The target is a C-type lysozyme inhibitor domain-containing protein from Chromobacterium, and the sequence shown may cover just one of its domains.

Target sequence: MKAWKPALLGAALLGTAMAAVAEPVGEVMHTIKYRCNGSKMVVVEYPKPEQDSSAAIRLNWNNHHYRLTPAKVAQGERYVSQQLIWSLRDEQARLTTRGGRVLAQDCREMQLPASGS

The site combines strands and loops. The target's strands contribute His30, Ile32, Tyr46, Glu77, Tyr79, Leu88 and Glu109, and its loops add Lys48, Pro49, Glu50, Ser53, Gly76, Asp90 and Glu91, so acidic groups lie among aromatic and aliphatic ones.

The binder is a nanobody (VHH), numbered sequentially along its chain, with the starting sequence: EVQLVESGGGTVQPGGSLRLSCEVSGTTSNILFLGWDRQAPGKQRELVATISVGGRKYYADSVKGRFAISRDKDKNTVYLEMNNLKPEDTAVYYCDVRRWKDNSDGVTKSWGQGTQVTVSS

Predicted starting complex, target first:
Amino acid sequence: MKAWKPALLGAALLGTAMAAVAEPVGEVMHTIKYRCNGSKMVVVEYPKPEQDSSAAIRLNWNNHHYRLTPAKVAQGERYVSQQLIWSLRDEQARLTTRGGRVLAQDCREMQLPASGS
Amino acid sequence: EVQLVESGGGTVQPGGSLRLSCEVSGTTSNILFLGWDRQAPGKQRELVATISVGGRKYYADSVKGRFAISRDKDKNTVYLEMNNLKPEDTAVYYCDVRRWKDNSDGVTKSWGQGTQVTVSS
Repeated sequence: MKAWKPALLGAALLGTAMAAVAEPVGEVMHTIKYRCNGSKMVVVEYPKPEQDSSAAIRLNWNNHHYRLTPAKVAQGERYVSQQLIWSLRDEQARLTTRGGRVLAQDCREMQLPASGS
Repeated sequence: EVQLVESGGGTVQPGGSLRLSCEVSGTTSNILFLGWDRQAPGKQRELVATISVGGRKYYADSVKGRFAISRDKDKNTVYLEMNNLKPEDTAVYYCDVRRWKDNSDGVTKSWGQGTQVTVSS
């Protein structure tokens, strides 16, 4: 009656080995930098168009990385995590907390000049 | 079901500009992306540019900085502004749309009939 409980605890500890294998960023993702109101910056890695449109994005805010998953909405695009919501509509984006506090707004894609390389 | 009609192709000299247009009709409520592919003679069709329903844009490296995609949702039209055209841009350009499938998980892609762009002296 006691032997299976230690085995279950050992299996639970093995669950920490389930750390997700990181995807190769350069092959399946592309990066968009956003300039927001108040000189704030958000950098987002999206799946390339050839990839699964339901894949998670990686969002960089204040030197932290967040994994957000797509959520269906009536208009625009929305990506969510436990802490953050990233929303896009009419070529503008917003970053909010789950409670609705605005962290960055009026975010627009930065236009980078073409380089010689 | 969607229908896609491209226009705006033609022949220009290197360094020239063209603006492609694509009129989208039919069922548009399940669209995820609108975009442009191209196929040069003897090559596979390749993605050129896309715009998502939320307005985020993607460009192939070969056209970044020279091409601009935009959408007028009031007119159901997507545009590709092509500047500083090069001979390597010569291809048939296809408007495309990606949309959710009606009765299953997944995304489907449809193309128009294409418009020829030729860049030569």

Its second complementarity-determining region (CDR2) makes most of the initial contacts, with CDR3 and the framework supplying the rest. All structures here are computed, and every statement about binding comes from a prediction of the interface, not a measurement. Each round mutates the best design so far, called the template.

## Round 1: Arg56Glu/Arg98Trp

With Arg56Glu in CDR2 and Arg98Trp in CDR3, the nanobody is predicted to bind far more weakly. In the template, its Arg56 lies against target Tyr46 and Glu77, forming a salt bridge with Glu77 and a hydrogen bond to Tyr79. Binder Arg98 rests on target Pro49 and hydrogen-bonds to its backbone. The variant cannot be placed reliably. Repulsion between the new glutamate and target Glu77 is a plausible cause, although neither mutation is tested alone.

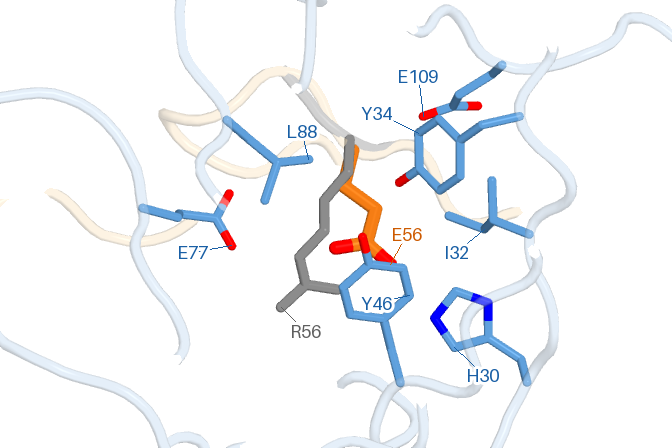
Arg56Glu, with the variant laid onto the template's pose, showing the old side chain in gray, the new in orange and target residues including Tyr46 and Glu77 in blue. In every panel, a dashed line is a polar contact in that particular model; the text counts only contacts that most of the models share.

## Round 2: Arg56Ala/Tyr58Leu/Arg98Thr

Arg56Ala/Tyr58Leu/Arg98Thr comes out far behind in the prediction. The same arginines are removed, along with the CDR2 tyrosine that covers target His30, Lys48 and Pro49, and no dependable pose emerges. The smaller, neutral replacements probably sacrifice both charge pairing and buried surface.

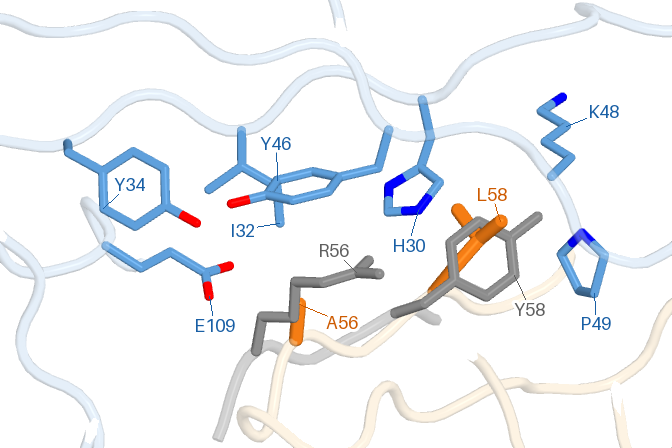
Arg56Ala/Tyr58Leu with target residues including His30, Tyr46, Lys48 and Pro49.

## Round 3: Leu32Lys

Leu32Lys in CDR1 is expected to enhance affinity and is carried forward. The leucine has no consistent target contact, and the lysine only grazes target Ser53, which hardly explains the gain. A positive, flexible side chain may suit the edge of this acidic site better than a hydrophobic one.

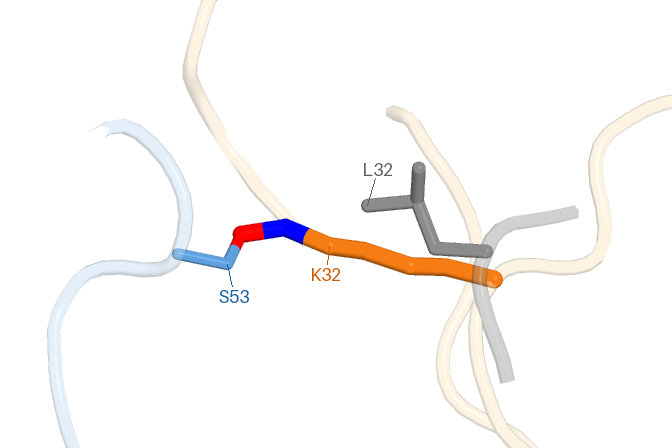
Leu32Lys with target Ser53.

## Round 4: Ile51Pro/Gly55Asn/Arg56His

The modelled interaction gets much weaker with Ile51Pro/Gly55Asn/Arg56His, all in CDR2. The nanobody shifts, and its His56 settles on target His30 and Ile32 without the arginine's salt bridge. Binder Asn55 makes a backbone hydrogen bond to target Glu77, and binder Val53 meets target Tyr46 and Pro47. However, binder Ser52 loses its bond to target Glu77, and binder residues 51, 54 and 57 lose their interactions with target Glu91. Adding a proline and removing a glycine may distort the loop, compounding the loss of charge.

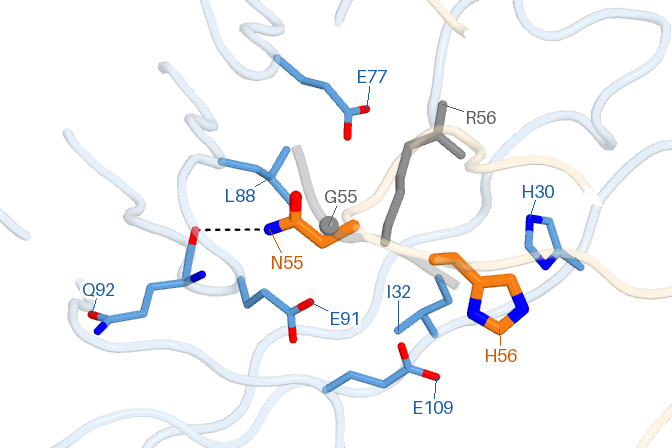
Gly55Asn/Arg56His with target residues including His30, Ile32, Glu77 and Glu91.

## Round 5: Gly54Ala/Lys57Arg/Val107Lys

The Gly54Ala/Lys57Arg/Val107Lys variant is predicted to bind more tightly and becomes the template. In CDR2, Ala54 keeps the glycine's backbone pairing with target Glu91 and exchanges a hydrogen bond to target Glu77 for packing against Gly76, Glu77 and Leu88. Binder Arg57, like the lysine, forms a salt bridge with target Glu91 and a backbone hydrogen bond to Glu109. Binder Arg56 moves some of its packing from target Glu77 to Ile32, while CDR3 position 107 stays out of steady contact. The added methyl plausibly fills a small gap, but its contribution is not isolated.

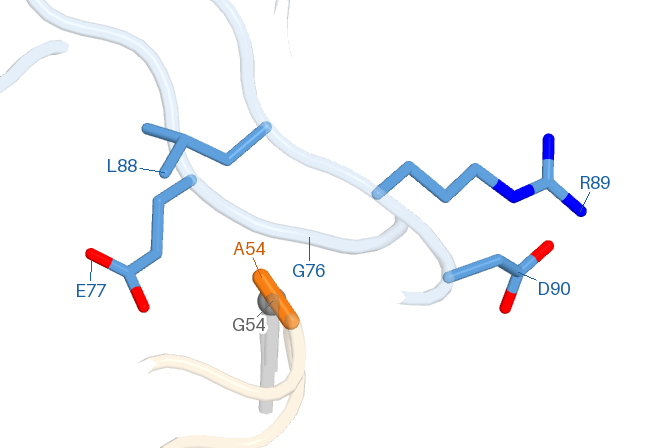
Gly54Ala with target residues including Gly76, Glu77 and Leu88.

## Round 6: Ile51Asn/Ala54Gln

Ile51Asn/Ala54Gln is far inferior by the score, and its placement on the target is uncertain. Glutamine may be too long for the space the alanine occupies beside target Gly76, Glu77 and Leu88. Binder Ile51 only brushes target Glu91, but a polar replacement could undermine its support of CDR2.

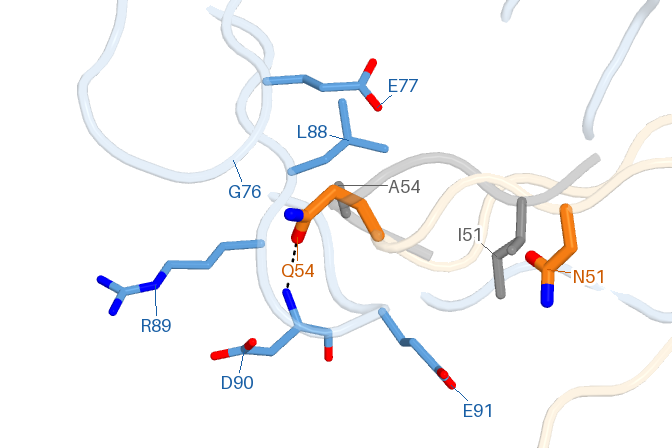
Ile51Asn/Ala54Gln with target residues including Gly76, Glu77, Leu88 and Glu91.

## Round 7: Ser52Arg/Lys101Leu

Ser52Arg/Lys101Leu is expected to reduce affinity sharply. Where the CDR2 serine hydrogen-bonds to target Glu77, the new arginine forms a salt bridge and also reaches target Tyr46 and Tyr79. Yet the pose moves, and binder Arg56 gives up target Tyr46 and its bridge to Glu77, pairing with Glu109 instead. The arginines appear to compete for one site. In CDR3, Leu101 also forfeits the lysine's salt bridge with target Asp52 and merely skims target Lys72.

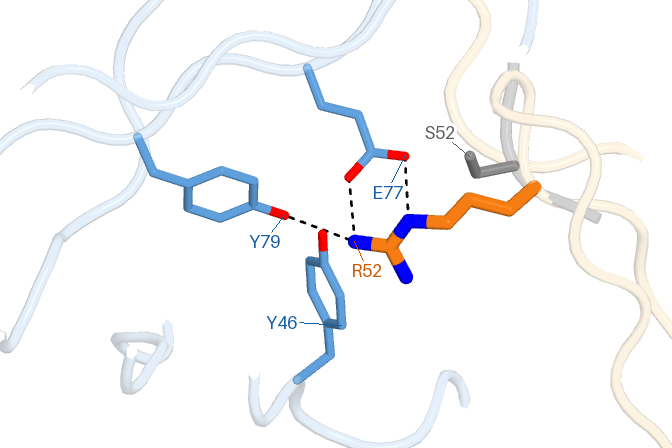
Ser52Arg with target Tyr46, Glu77 and Tyr79.

## Round 8: Thr50Asn/Arg57Leu

The CDR2 pair Thr50Asn/Arg57Leu makes the modelled interaction much weaker. Binder Asn50 sits against target Pro49 as the threonine does. Binder Leu57 retains the backbone bond to target Glu109 and leans on that residue, but cannot form the salt bridge with Glu91. The missing charge is a likely contributor, although CDR1 also loses packing on target Ser53 and Pro49, and binder Arg56 its bond to target Tyr79.

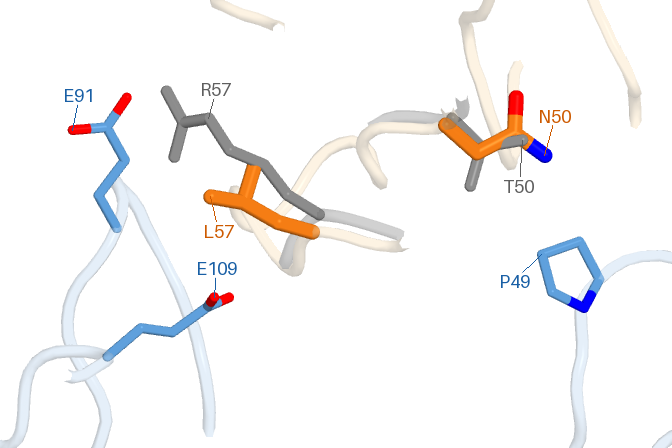
Thr50Asn/Arg57Leu with target Pro49, Glu91 and Glu109.

## Round 9: Ser52Thr/Tyr59Val

Ser52Thr/Tyr59Val comes out ahead in the prediction, and both CDR2 mutations join the template. Threonine preserves the hydrogen bond to target Glu77 and, with its extra methyl, also packs against it. Binder Arg56 picks up target Leu88, while some packing on target Ser53 and Gly76 is lost. Neither residue at binder position 59 holds a target contact, so a closer fit at 52 is the simpler explanation, though an indirect effect of the valine remains possible.

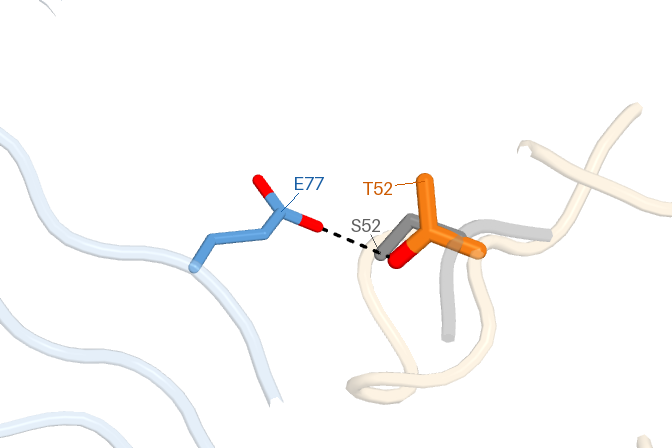
Ser52Thr with target Glu77.

## Round 10: Phe33Tyr

Phe33Tyr in CDR1 leaves predicted binding essentially unchanged and is not adopted. Either ring rests on target Pro49, and the added hydroxyl seems to find no useful partner.

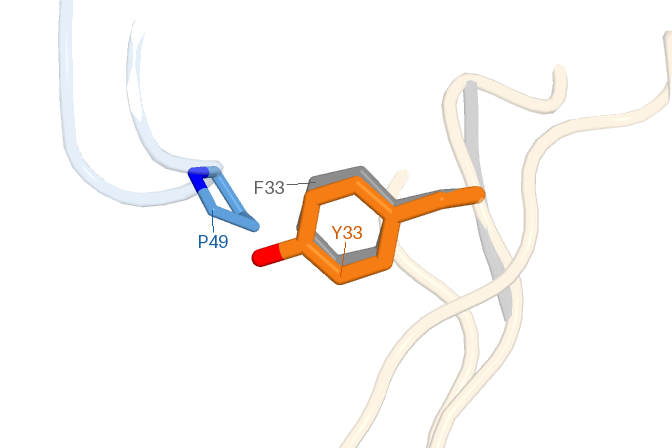
Phe33Tyr with target Pro49, the template being laid onto the variant's pose.

## Round 11: Ile51His/Arg56Leu/Arg57Met

With Ile51His/Arg56Leu/Arg57Met, the nanobody is predicted to bind much more weakly, and no convincing complex results. Leucine and methionine can offer hydrophobic packing but cannot replace the arginines' salt bridges to target Glu77 and Glu91. This again suggests that CDR2 needs positive charge, although replacing its marginally contacting Ile51 may also disturb the loop.

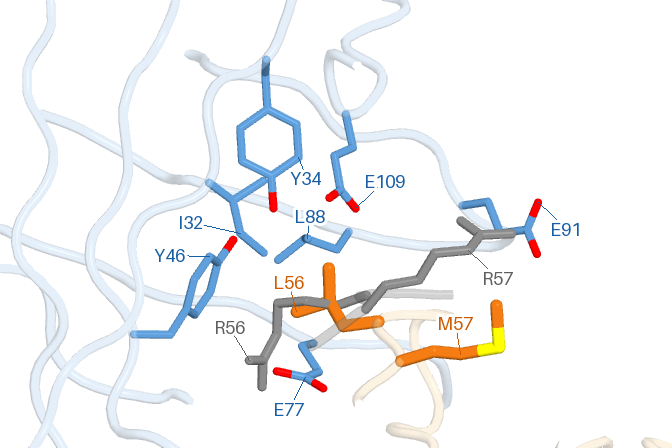
Arg56Leu/Arg57Met with target residues including Tyr46, Glu77, Glu91 and Glu109.

## Round 12: Asp105Phe

Asp105Phe in CDR3 comes out about level in the prediction, so the template stands. Neither side chain engages the target consistently, which probably explains why so large a chemical change matters so little.

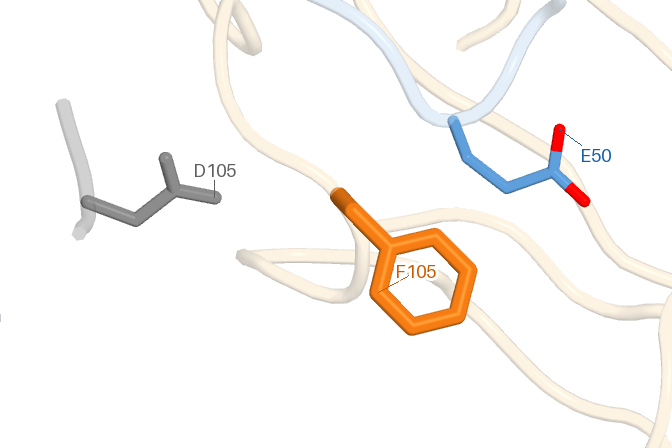
Asp105Phe with target Glu50, the template being laid onto the variant's pose.

## Round 13: Phe33Trp/Tyr58Lys/Trp100His

Phe33Trp/Tyr58Lys/Trp100His is inferior by the score. Binder Trp33 still meets target Pro49, binder Lys58 still spans target His30, Lys48 and Pro49, and CDR3 position 100 has no lasting contact in either form. Binder Arg56 does lose its packing on target Leu88. Lysine may cover the patch less well than a flat ring, and it brings like charge near target Lys48, but the other mutations could share responsibility.

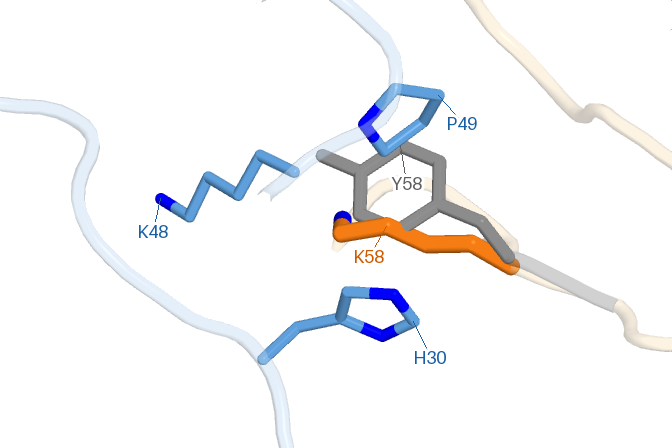
Tyr58Lys with target His30, Lys48 and Pro49.

## Round 14: Thr108Arg

The modelled interaction stays about as strong with Thr108Arg, which is not retained. This CDR3 position makes no regular target contact before or after, suggesting that extra positive charge does little without a partner.

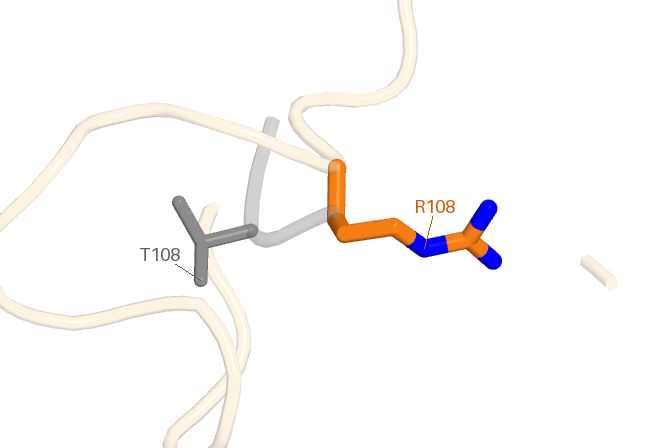
Thr108Arg, with no target residue near enough to be drawn.

## Round 15: Ala54Arg/Arg98Tyr

Ala54Arg/Arg98Tyr falls far behind in the prediction and yields no trustworthy pose. Binder Arg98 has only a glancing contact with target Pro49 in this template, whereas binder Ala54 fits against target Gly76, Glu77 and Leu88. Crowding at 54 is the likelier cause, as with glutamine, although neither large residue is tested alone.

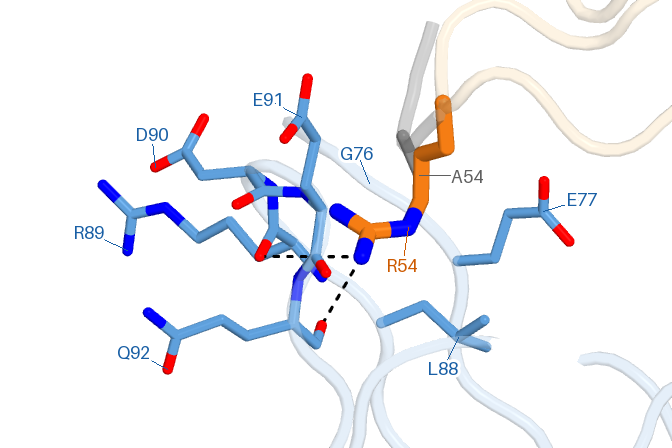
Ala54Arg with target residues including Gly76, Glu77, Leu88 and Glu91.

## Round 16: Lys32Leu/Arg57Lys/Val59Tyr

Lys32Leu/Arg57Lys/Val59Tyr restores three starting residues and is expected to reduce affinity. Binder Lys32 by now hydrogen-bonds to target Ser53, which the leucine only grazes. Binder Lys57 keeps the arginine's links to target Glu91 and Glu109, and binder position 59 remains unengaged. The loss agrees with round 3, though positions 57 and 59 may also contribute.

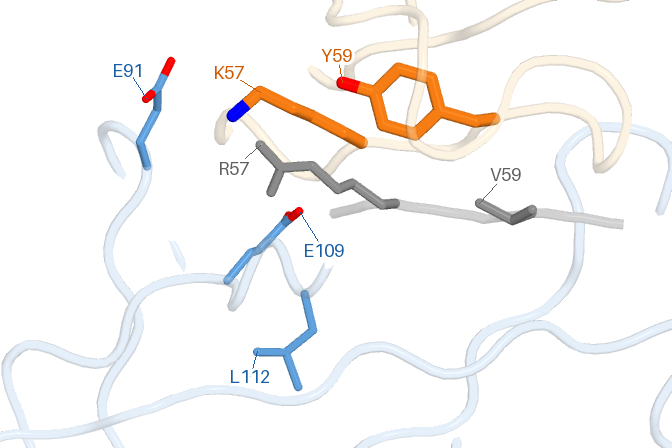
Arg57Lys/Val59Tyr with target Glu91, Glu109 and Leu112.

## Round 17: Gly55Leu/Arg57Gln/Arg98Lys

Gly55Leu/Arg57Gln/Arg98Lys is predicted to bind far more weakly. Two faint contacts become firmer, as binder Leu55 lies against target Glu91 and binder Lys98 forms a salt bridge with target Asp52. Binder Gln57, however, loses both the bridge to target Glu91 and the backbone bond to Glu109, and binder Arg56 leaves target Leu88. These losses, perhaps with strain from replacing the loop's glycine, seem to outweigh the gains.

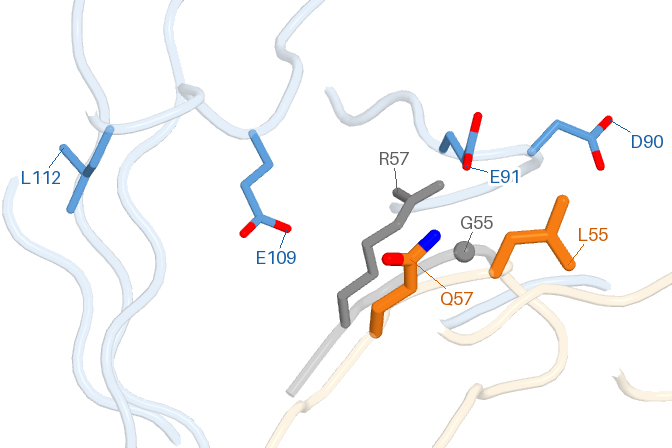
Gly55Leu/Arg57Gln with target Asp90, Glu91, Glu109 and Leu112.

## Final design and target preferences

The best design is the template from round 9, which carries Leu32Lys/Ser52Thr/Gly54Ala/Lys57Arg/Tyr59Val/Val107Lys. It has a confidently modelled interface and is predicted to bind far more tightly than the starting nanobody.

Final sequence: EVQLVESGGGTVQPGGSLRLSCEVSGTTSNIKFLGWDRQAPGKQRELVATITVAGRRYVADSVKGRFAISRDKDKNTVYLEMNNLKPEDTAVYYCDVRRWKDNSDGKTKSWGQGTQVTVSS

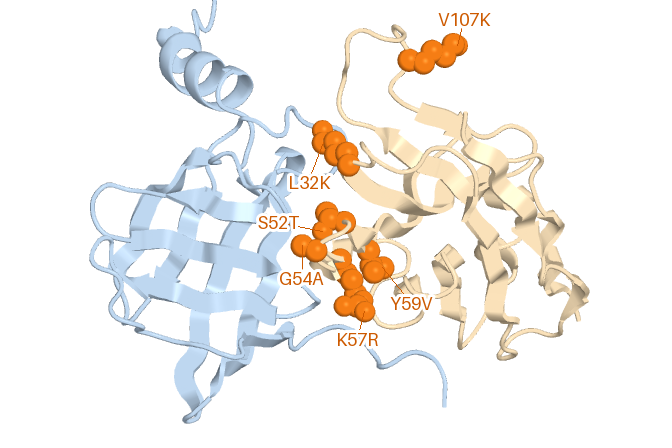
The final complex, with the target in pale blue, the binder in pale orange and side chains that differ from the start as orange spheres.

The predictions favor a binder whose CDR2 pairs positive charges with the target's glutamates. Arginine at 56 bridges to target Glu77 while lying against Ile32, Tyr46 and Leu88, and a basic residue at 57, arginine in the best design, pairs with target Glu91. Small residues are favored alongside them: threonine at 52 against target Glu77, alanine at 54 beside target Gly76 and Leu88, and glycine at 55. Around this core, the predictions favor lysine at 32 near target Ser53 and keeping the aromatic rings at 33 and 58 on target Pro49. Binder Leu47 and Thr50 share that proline, and framework Lys73 pairs with target Asp90.

The changes to avoid, on evidence from combined mutations, are removing the positive charge at binder position 56 or 57, placing long side chains at 52 or 54, and replacing Ile51, Gly55 or Tyr58. Every variant lacking binder Arg98 also falls behind in the prediction, but each alters CDR2 as well, so its importance is unresolved. Single mutations at the noncontacting positions 105 and 108 bring no predicted benefit.